# Side-chain replacements in a minibinder against NAD(P)H-hydrate epimerase

The target was NAD(P)H-hydrate epimerase from Bilateria.

Target sequence: MPNPSLIFQPYPMSVKARLKRSMGELLSEYAYNKEQLLELAGYSSAVAIAKCYPVEKMSRDNAAILVCCGPGNNGGVGLVCARHLKLFGYRPTVFYPQRPAPVGESLSRQCEAMDIPSLSYFPSEPHLIRDSFNLVVDALFGIGFKPPVKETFASVIETLKKVDIPICSVDIPSGWDVDTGDEADGLKPEFLVSISAPKKCAKFFQGLYHYMGGRFLPRTLEQKFDLHLPSFPGTDCVMELKTQKTPEEEKSNGNGE

Starting binder sequence: MKKAFKKLSPEERAAFIKYIKQMRRMKKRATDEGDRAYVKIFLRLLSAQFPGFSEKLLEALAK

Here is the predicted structure of the unmutated complex.
């Protein structure tokens, strides 16, 4: 007979819901502030990108990178990522058109102080991006995203689909459903860095590099929300995750691996 | 130049002025060919954004 406590478990929440609750407790019970979490997430994202796309191996000597930042927390991670990439020797340009929160304004001012240029308008032609940059960092939307993509950012995503240079997505490929993945023929990133934990959509990721970053969850929260996260090696702020099987590979194997 | 600037909206004029100041700082602080290439990327993107302003004109304004 099934255990009756399993029927009435206090956490029948999805992985998404459990991660959101754990972030909420970091901000309340653990007294983190948003800026601290954004810094750890953005720094680790920059580290993971640098491991996969070292400056010395870029085809353009200028090490130019485009960083696309949305209006929410994922955009903030993108701004921090750009700032650290600048310190690492890359030459980032930031697209950050909407700044609804004071934290985003502060992060943008940090980029300006480091002479990181910003674009208010997105280039309409994919070749302008392809011919200028070595890669794109997609920090448009993360775990908080709810479809559909607003018209302004929908055109940005459509342009990015055509740039033919690597796209590095932060947390979730922008426009993907957090649970079911790329249902609307969205971005196809070569690189994904999952912040704090891979979301369910990460199992549909088909690119070359998958990392976990944002090493800030205490063990007590991992246990409380039953997250079962991989362990970061030593003092590392990032770890590479194994390439996940696609749903069709899982179905064809017949064992649910 | 003056005609093209007058065609810009107030928001576009503010962005344009900010970009010129930004380019001046980047040019002043450029120390190698990578930095100069970085400035040229920005000039190209801005010229595409502001079609009344060629890269050559924008570079002159940023002197």
């Amino acid at each position: 007979m099934p255990n009756p406590s399993l029927i009435f478990q206090p956490y029948p929440m999805s992985v998404k819901a459990r991660l959101k609750r754990s972030m909420g407790e970091l901000l309340s019970e653990y007294a983190y502030n948003k800026e601290q979490l954004l810094e750890l997430a953005g720094y680790s994202s920059a580290v993971a990108i640098a491991k996969c796309y070292p400056v010395e191996k870029m085809s353009r000597d200028n090490a130019a990178i485009l960083v696309c930042c949305g209006p929410g927390n994922n955009g903030g991670v993108g701004l921090v990522c750009a700032r650290h990439l600048k310190l690492f020797g890359y030459r980032p340009t930031v697209f950050y058109p909407q700044r609804p929160a004071p934290v985003g304004e502060s992060l943008s001012r940090q980029c300006e102080a480091m002479d990181i240029p910003s674009l208010s308008y997105f280039p309409s032609e994919p070749h302008l991006i392809r011919d200028s940059f070595n890669l794109v960092v997609d920090a448009l939307f993360g775990i908080g995203f709810k479809p559909p993509v607003k018209e302004t950012f929908a055109s940005v995503i459509e342009t990015l689909k055509k740039v033919d240079i690597p796209i590095c997505s932060v947390d979730i490929p922008s426009g993907w459903d957090v649970d079911t993945g790329d249902e609307a023929d969205g971005l196809k990133p070569e690189f994904l860095v999952s912040i704090s934990a891979p979301k369910k959509c990460a199992k549909f990721f088909q690119g070359l590099y998958h990392y976990m970053g944002g090493r800030f969850l205490p063990r007590t929260l991992e246990q409380k929300f039953d997250l079962h996260l991989p362990s970061f090696p030593g003092t590392d702020c990032v770890m590479e995750l194994k390439t996940q099987k696609t749903p069709e590979e899982e179905k064809s194997n017949g064992n649910g691996e | 130049m003056k005609k093209a600037f007058k065609k810009l909206s107030p928001e576009e004029r503010a962005a344009f002025i900010k970009y010129i100041k930004q380019m001046r700082r980047m040019k002043k602080r450029a120390t190698d060919e990578g930095d100069r290439a970085y400035v040229k990327i920005f000039l190209r993107l801005l010229s595409a954004q502001f079609p009344g302003f060629s890269e050559k004109l924008l570079e002159a304004l940023a002197k």

All structures and binding effects described here, however plausible, were computed rather than measured.

## Design 1: A15I

Binder Ala15, in helix 2, only grazed target Ser120 and Tyr121. With isoleucine in its place, predicted binding stayed about level. Ile15 rested against both residues, but the added contact brought no clear benefit, and the starting binder remained the parent.

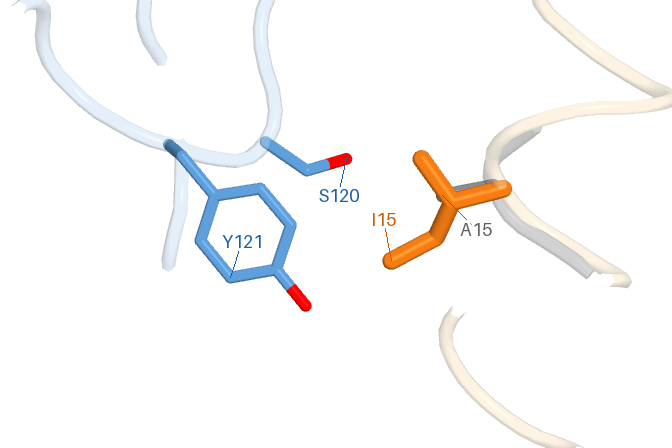
A15I beside target Ser120 and Tyr121, with the old side chain gray, the new one orange and target residues blue. Dashes in these pictures mark polar contacts in a single prediction; the description keeps to bonds found in a majority of the models.

## Design 2: Q49H

Binder Gln49, in helix 3, lay against target Tyr121. For this binder, histidine was predicted to help binding. His49 kept the same partner, so the contacts alone did not explain the gain, although an imidazole ring may suit an aromatic neighbor better than a flexible amide does. This design became the parent.

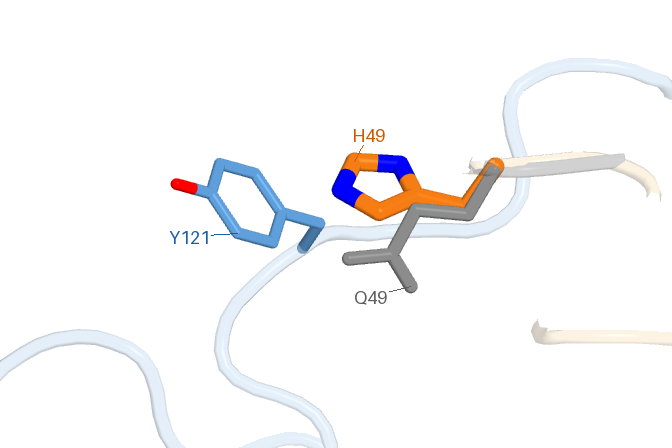
Q49H beside target Tyr121.

## Design 3: Y19K+R25Y+E33I

Binder Tyr19 lay against target Leu119 and hydrogen-bonded to Ser120, Arg25 formed salt bridges with target Glu112 and Asp115, and Glu33 had no stable partner. Replacing all three caused a steep decline in predicted binding.

Lys19 bonded only to the backbone of target Ser118, Tyr25 contacted and hydrogen-bonded to Asp115, and Ile33 made no lasting contact. Losing both nonpolar contact and charge pairing may have been costly, but no single replacement could be blamed. The parent was kept.

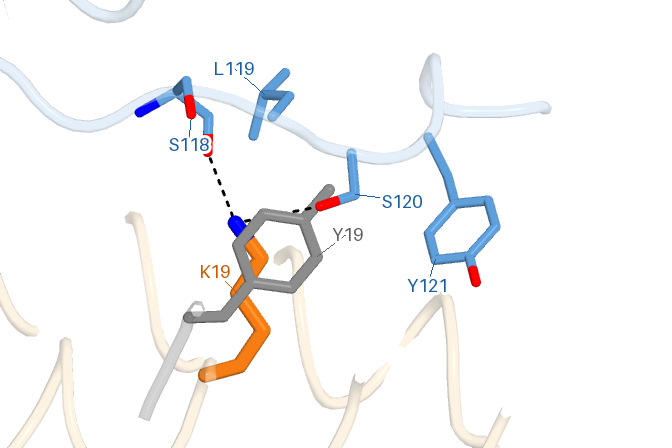
Y19K with target Ser118, Leu119, Ser120 and Tyr121.

## Design 4: A15I

In the His49 parent, binder Ala15 had no persistent contact with the target. As a result of A15I, predicted affinity decreased. Ile15 found no partner either, and binder Arg44 lost contact with target Leu128. The cause was unclear, but the same replacement had behaved differently in a slightly different background. It was not retained.

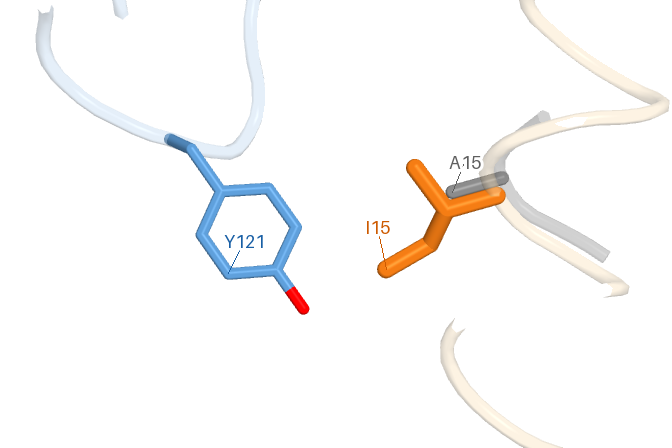
A15I near target Tyr121.

## Design 5: Y19S

Binder Tyr19 covered target Leu119 and hydrogen-bonded to Ser120. In the Y19S variant, modelled recognition of the target was essentially intact. Ser19 only brushed Ser120, while binder Tyr38 exchanged its packing against target Pro92 for contact with Ala64 and a hydrogen bond to Thr93. Such shifts may have offset the missing ring. The parent was unchanged.

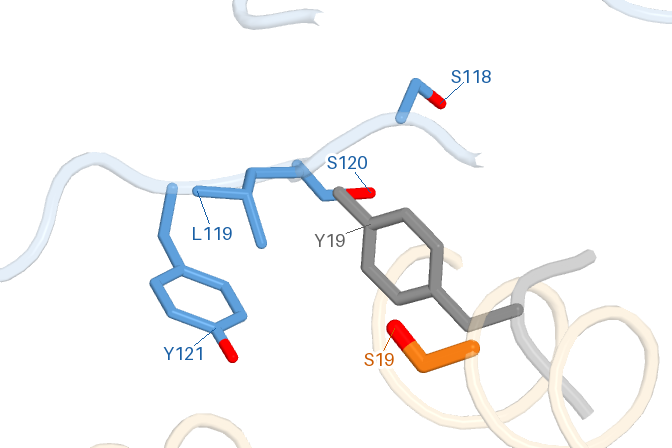
Y19S with target Ser118, Leu119, Ser120 and Tyr121.

## Design 6: R25D

Binder Arg25, in helix 2, paired with target Glu112 and Asp115. Reversing its charge moved predicted binding downward. Asp25 made no stable contact, and a short acidic side chain was probably a poor match for two target carboxylates. Arginine was kept.

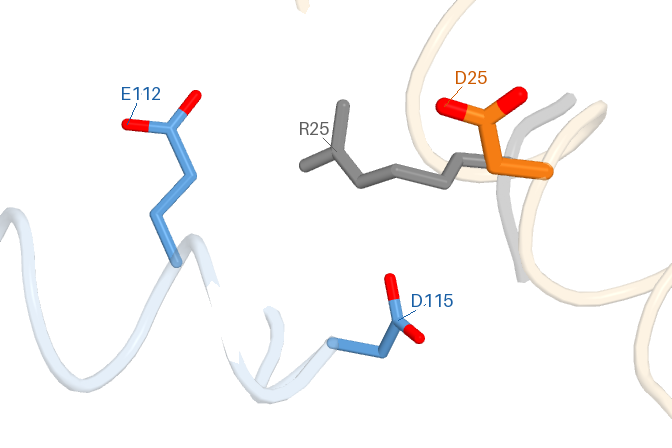
R25D with target Glu112 and Asp115.

## Design 7: Y38L

Binder Tyr38, in helix 3, lay against target Arg91, Pro92 and Pro117 and hydrogen-bonded to the Pro92 backbone. Leucine was predicted to be roughly binding-neutral. Leu38 retained only the Pro117 contact, while binder Phe42 gained one with target Thr93. A smaller nonpolar side chain apparently sufficed, but the parent stayed in place.

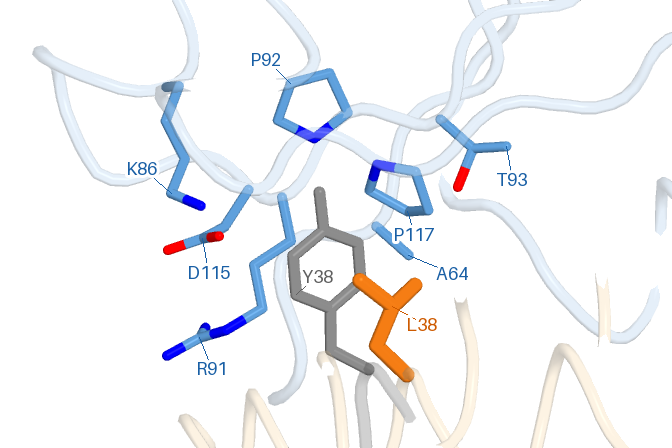
Y38L amid target residues including Arg91, Pro92, Thr93 and Pro117.

## Design 8: Q22N+F42L+A48V

Binder Gln22 and Phe42 both rested on target Pro117, Phe42 also reached Leu119, and Ala48 lightly touched target Leu128. When the three were replaced together, the computed outcome for binding was a decline.

Val48 now sat against Leu128, but Asn22 merely skimmed Pro117 and Leu42 no longer reached Leu119. Thinner coverage of this nonpolar patch may have outweighed the gain, though the effects were not separated. None was carried forward.

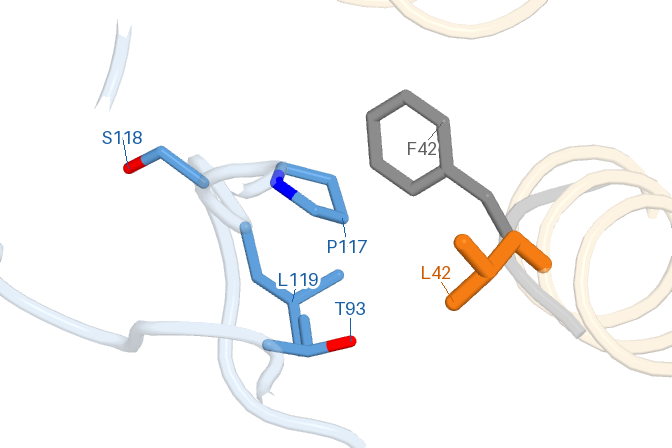
F42L with target Thr93, Pro117, Ser118 and Leu119.

## Design 9: R25Y+G34K+R44Q

Binder Arg25 paired with target Glu112 and Asp115, the Gly34 backbone hydrogen-bonded to target Arg91, and Arg44 lay against target Leu128. With these replacements, predicted affinity fell sharply.

Tyr25 touched Asp115 without a salt bridge, Lys34 lost the backbone bond and only grazed target Asp61 and Arg91, and Gln44 had no stable partner. The loss probably reflected several separate sites weakening at once. The parent was retained.

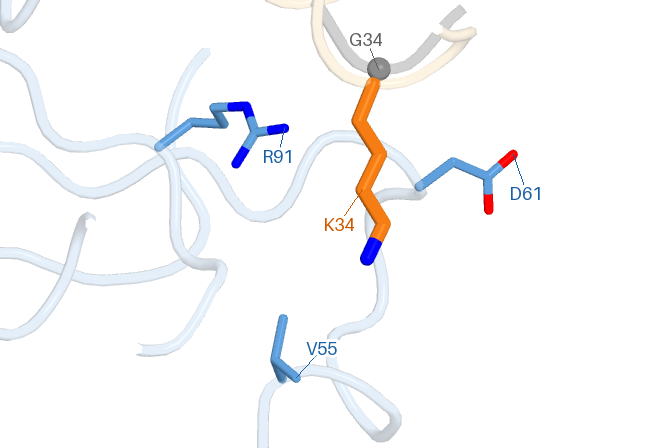
G34K with target Val55, Asp61 and Arg91.

## Design 10: A15L+Y38E

Binder Ala15 had no regular partner, whereas Tyr38 spanned target Arg91, Pro92 and Pro117. In this variant, modelled recognition of the target was poorer, and the parent was kept.

Leu15 made only glancing contact with target Ser120 and Tyr121. Glu38 formed a salt bridge with Arg91 but left both prolines. A carboxylate may have suited this partly nonpolar site poorly, although bulk at position 15 had already been unfavorable in this parent.

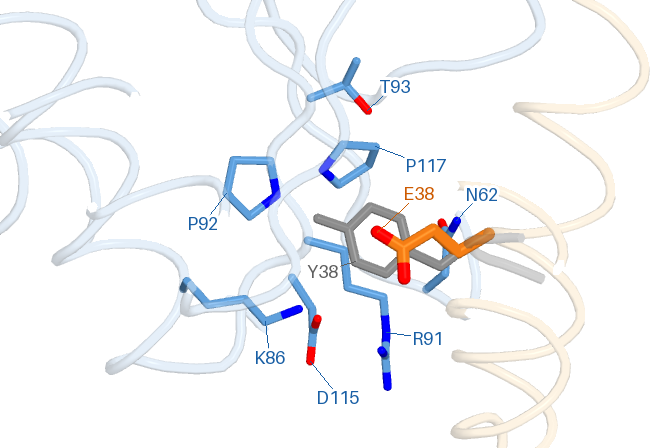
Y38E amid target residues including Arg91, Pro92 and Pro117.

## Design 11: F42K

Binder Phe42, in helix 3, covered target Pro117 and Leu119. Lysine there sent predicted binding steeply downward. Lys42 hydrogen-bonded to the backbone of target Ser118 but lost both nonpolar contacts. The likely cost was placing a flexible, charged chain where a ring had shielded hydrophobic surface. Phenylalanine was kept.

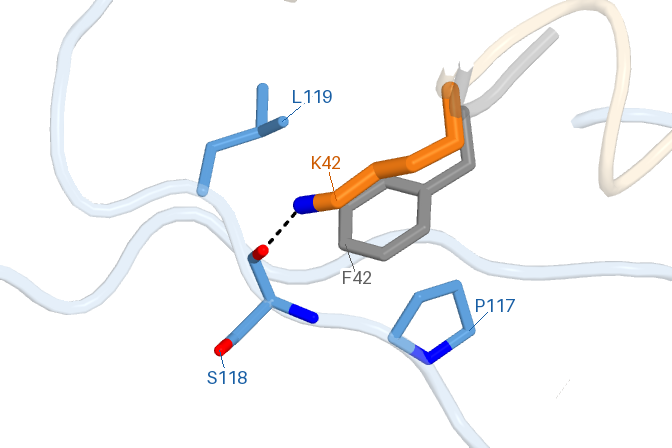
F42K with target Pro117, Ser118 and Leu119.

## Design 12: A15I+Y19S

Binder Ala15 had no firm contact, while Tyr19, one helical turn away, engaged target Leu119 and Ser120. Together, the two replacements were predicted to help binding.

Ile15 settled against target Ser120 and Tyr121, and Ser19 just reached Tyr121. In the same parent, A15I alone had been unfavorable and Y19S alone neutral, so the gain depended on the pair. Removing the tyrosine ring plausibly let the isoleucine fit against the target. This design became the parent.

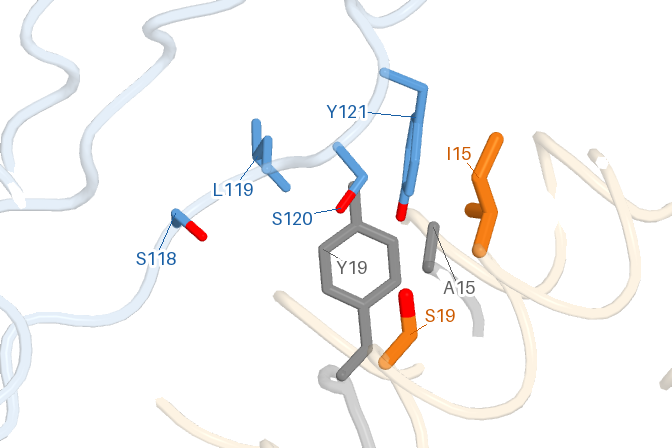
Y19S and A15I with target Ser118, Leu119, Ser120 and Tyr121.

## Design 13: K3E+Y38M+F42H

Binder Lys3, in helix 1, had no stable target contact. Tyr38 lay against target Ala64, Arg91 and Pro117 and hydrogen-bonded to Thr93 and the nearby backbone, while Phe42 covered Thr93, Pro117 and Leu119. The predicted outcome of replacing all three was an improvement.

Glu3 also lacked a partner, and Met38 rested against Ala64 and Arg91. His42 kept the Thr93 and Pro117 contacts and hydrogen-bonded to Thr93, while binder Gln22 gained a bond to target Ser118. Histidine may have supplied both a ring and the polar partner that Tyr38 had offered, but no replacement was tested alone. All three entered the new parent.

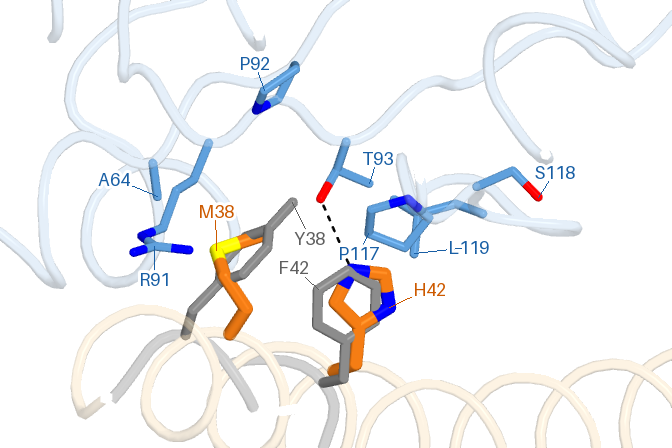
Y38M and F42H amid target residues including Ala64, Arg91, Thr93 and Pro117.

## Design 14: R29Q

Binder Arg29, in helix 2, lay against target Asp115 and formed a salt bridge with it. After R29Q, predicted affinity held about steady. Gln29 kept the contact and made a hydrogen bond, although binder Arg25 also lost its bridge to Asp115. A neutral donor seemed adequate here. The parent was unchanged.

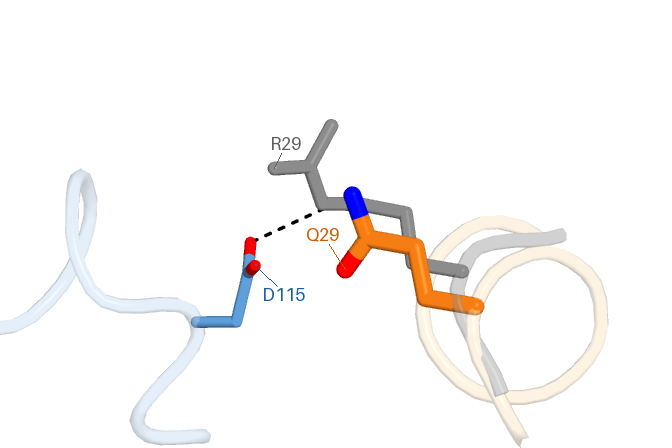
R29Q beside target Asp115.

## Design 15: K18N

Binder Lys18, in helix 2, sat close to the like charge of target Arg99. In the K18N variant, modelled recognition was much the same. Asn18 removed that juxtaposition and made no lasting contact, suggesting that any repulsion had been weak. Lysine was retained.

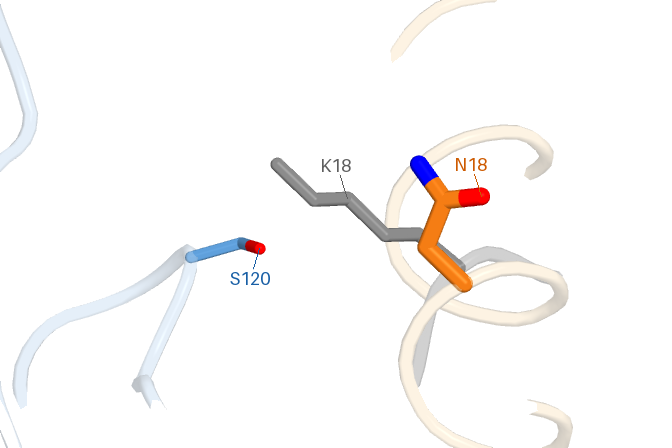
K18N near target Ser120.

## Design 16: R25W+R29L

Binder Arg25 and Arg29 both formed salt bridges with target Asp115. Exchanging them for tryptophan and leucine shifted predicted binding in no clear direction. Both new side chains lay against Asp115, and Trp25 extended to target Pro117. Broader packing may have compensated for the lost charges. The parent was kept.

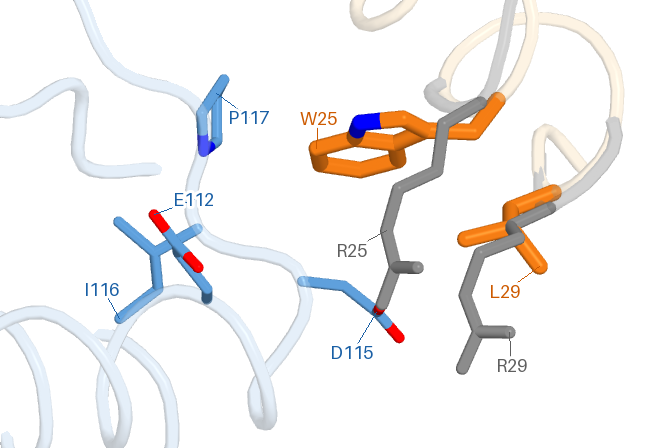
R25W and R29L with target Glu112, Asp115, Ile116 and Pro117.

## Design 17: R29K

Binder Arg29 contacted target Asp115 and paired with its charge. For this binder, lysine was predicted to be about binding-neutral. Lys29 preserved both interactions, though binder Arg25 lost its own salt bridge. Position 29 again appeared tolerant, and the parent stood.

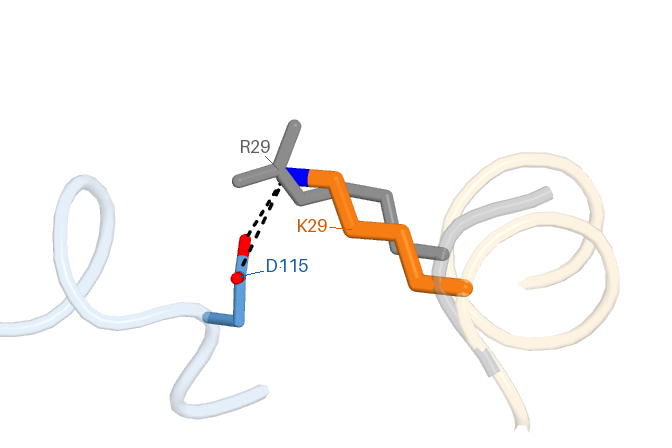
R29K beside target Asp115.

## The resulting binder

Design 13 was the best overall, carrying K3E+A15I+Y19S+Y38M+F42H+Q49H. Its predicted binding was far better than that of the starting binder, and its interface was modelled with confidence.

Final binder sequence: MKEAFKKLSPEERAIFIKSIKQMRRMKKRATDEGDRAMVKIHLRLLSAHFPGFSEKLLEALAK

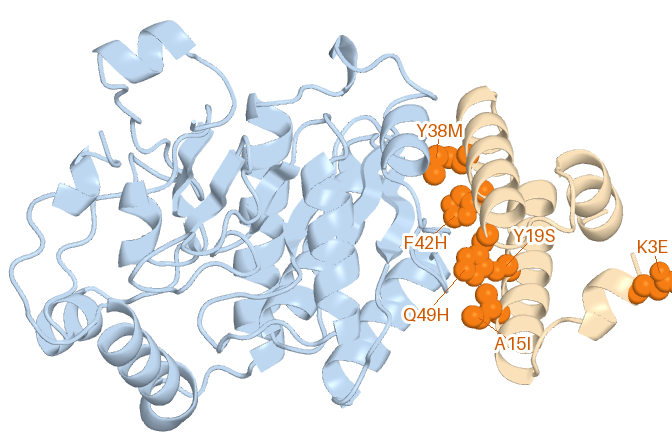
The whole final complex, with the target pale blue, the binder pale orange and side chains that differ from the start as orange spheres.

## What the predictions favored

The interface centered on the target loop from Asp115 to Pro123. Binder Gln22, Met26 and His42 covered Pro117, and Leu45 lay among target Leu119, Tyr121, Pro123, Leu128 and Phe133. At binder position 42, the predictions favored a ring, either phenylalanine or, alongside Met38, histidine bonding to target Thr93. Lysine there was the most damaging single replacement. Around target Ser120 and Tyr121, they favored histidine at position 49, and isoleucine at 15 when paired with a small serine at 19.

Binder position 38 accepted tyrosine, leucine or methionine, whereas glutamate appeared only in a poorer design. Binder Asp32 and Asp35 paired with target Arg91, and Ile41 and Arg44 engaged target Ser132. Like Met26 and Leu45, these four were never tested individually.

Opposite target Asp115, arginines at binder positions 25 and 29 served well, but glutamine or lysine at 29, or Trp25 with Leu29, did about equally. The predictions argued against an acid at 25, a positive charge at 42, and bulk at 15 while Tyr19 remained.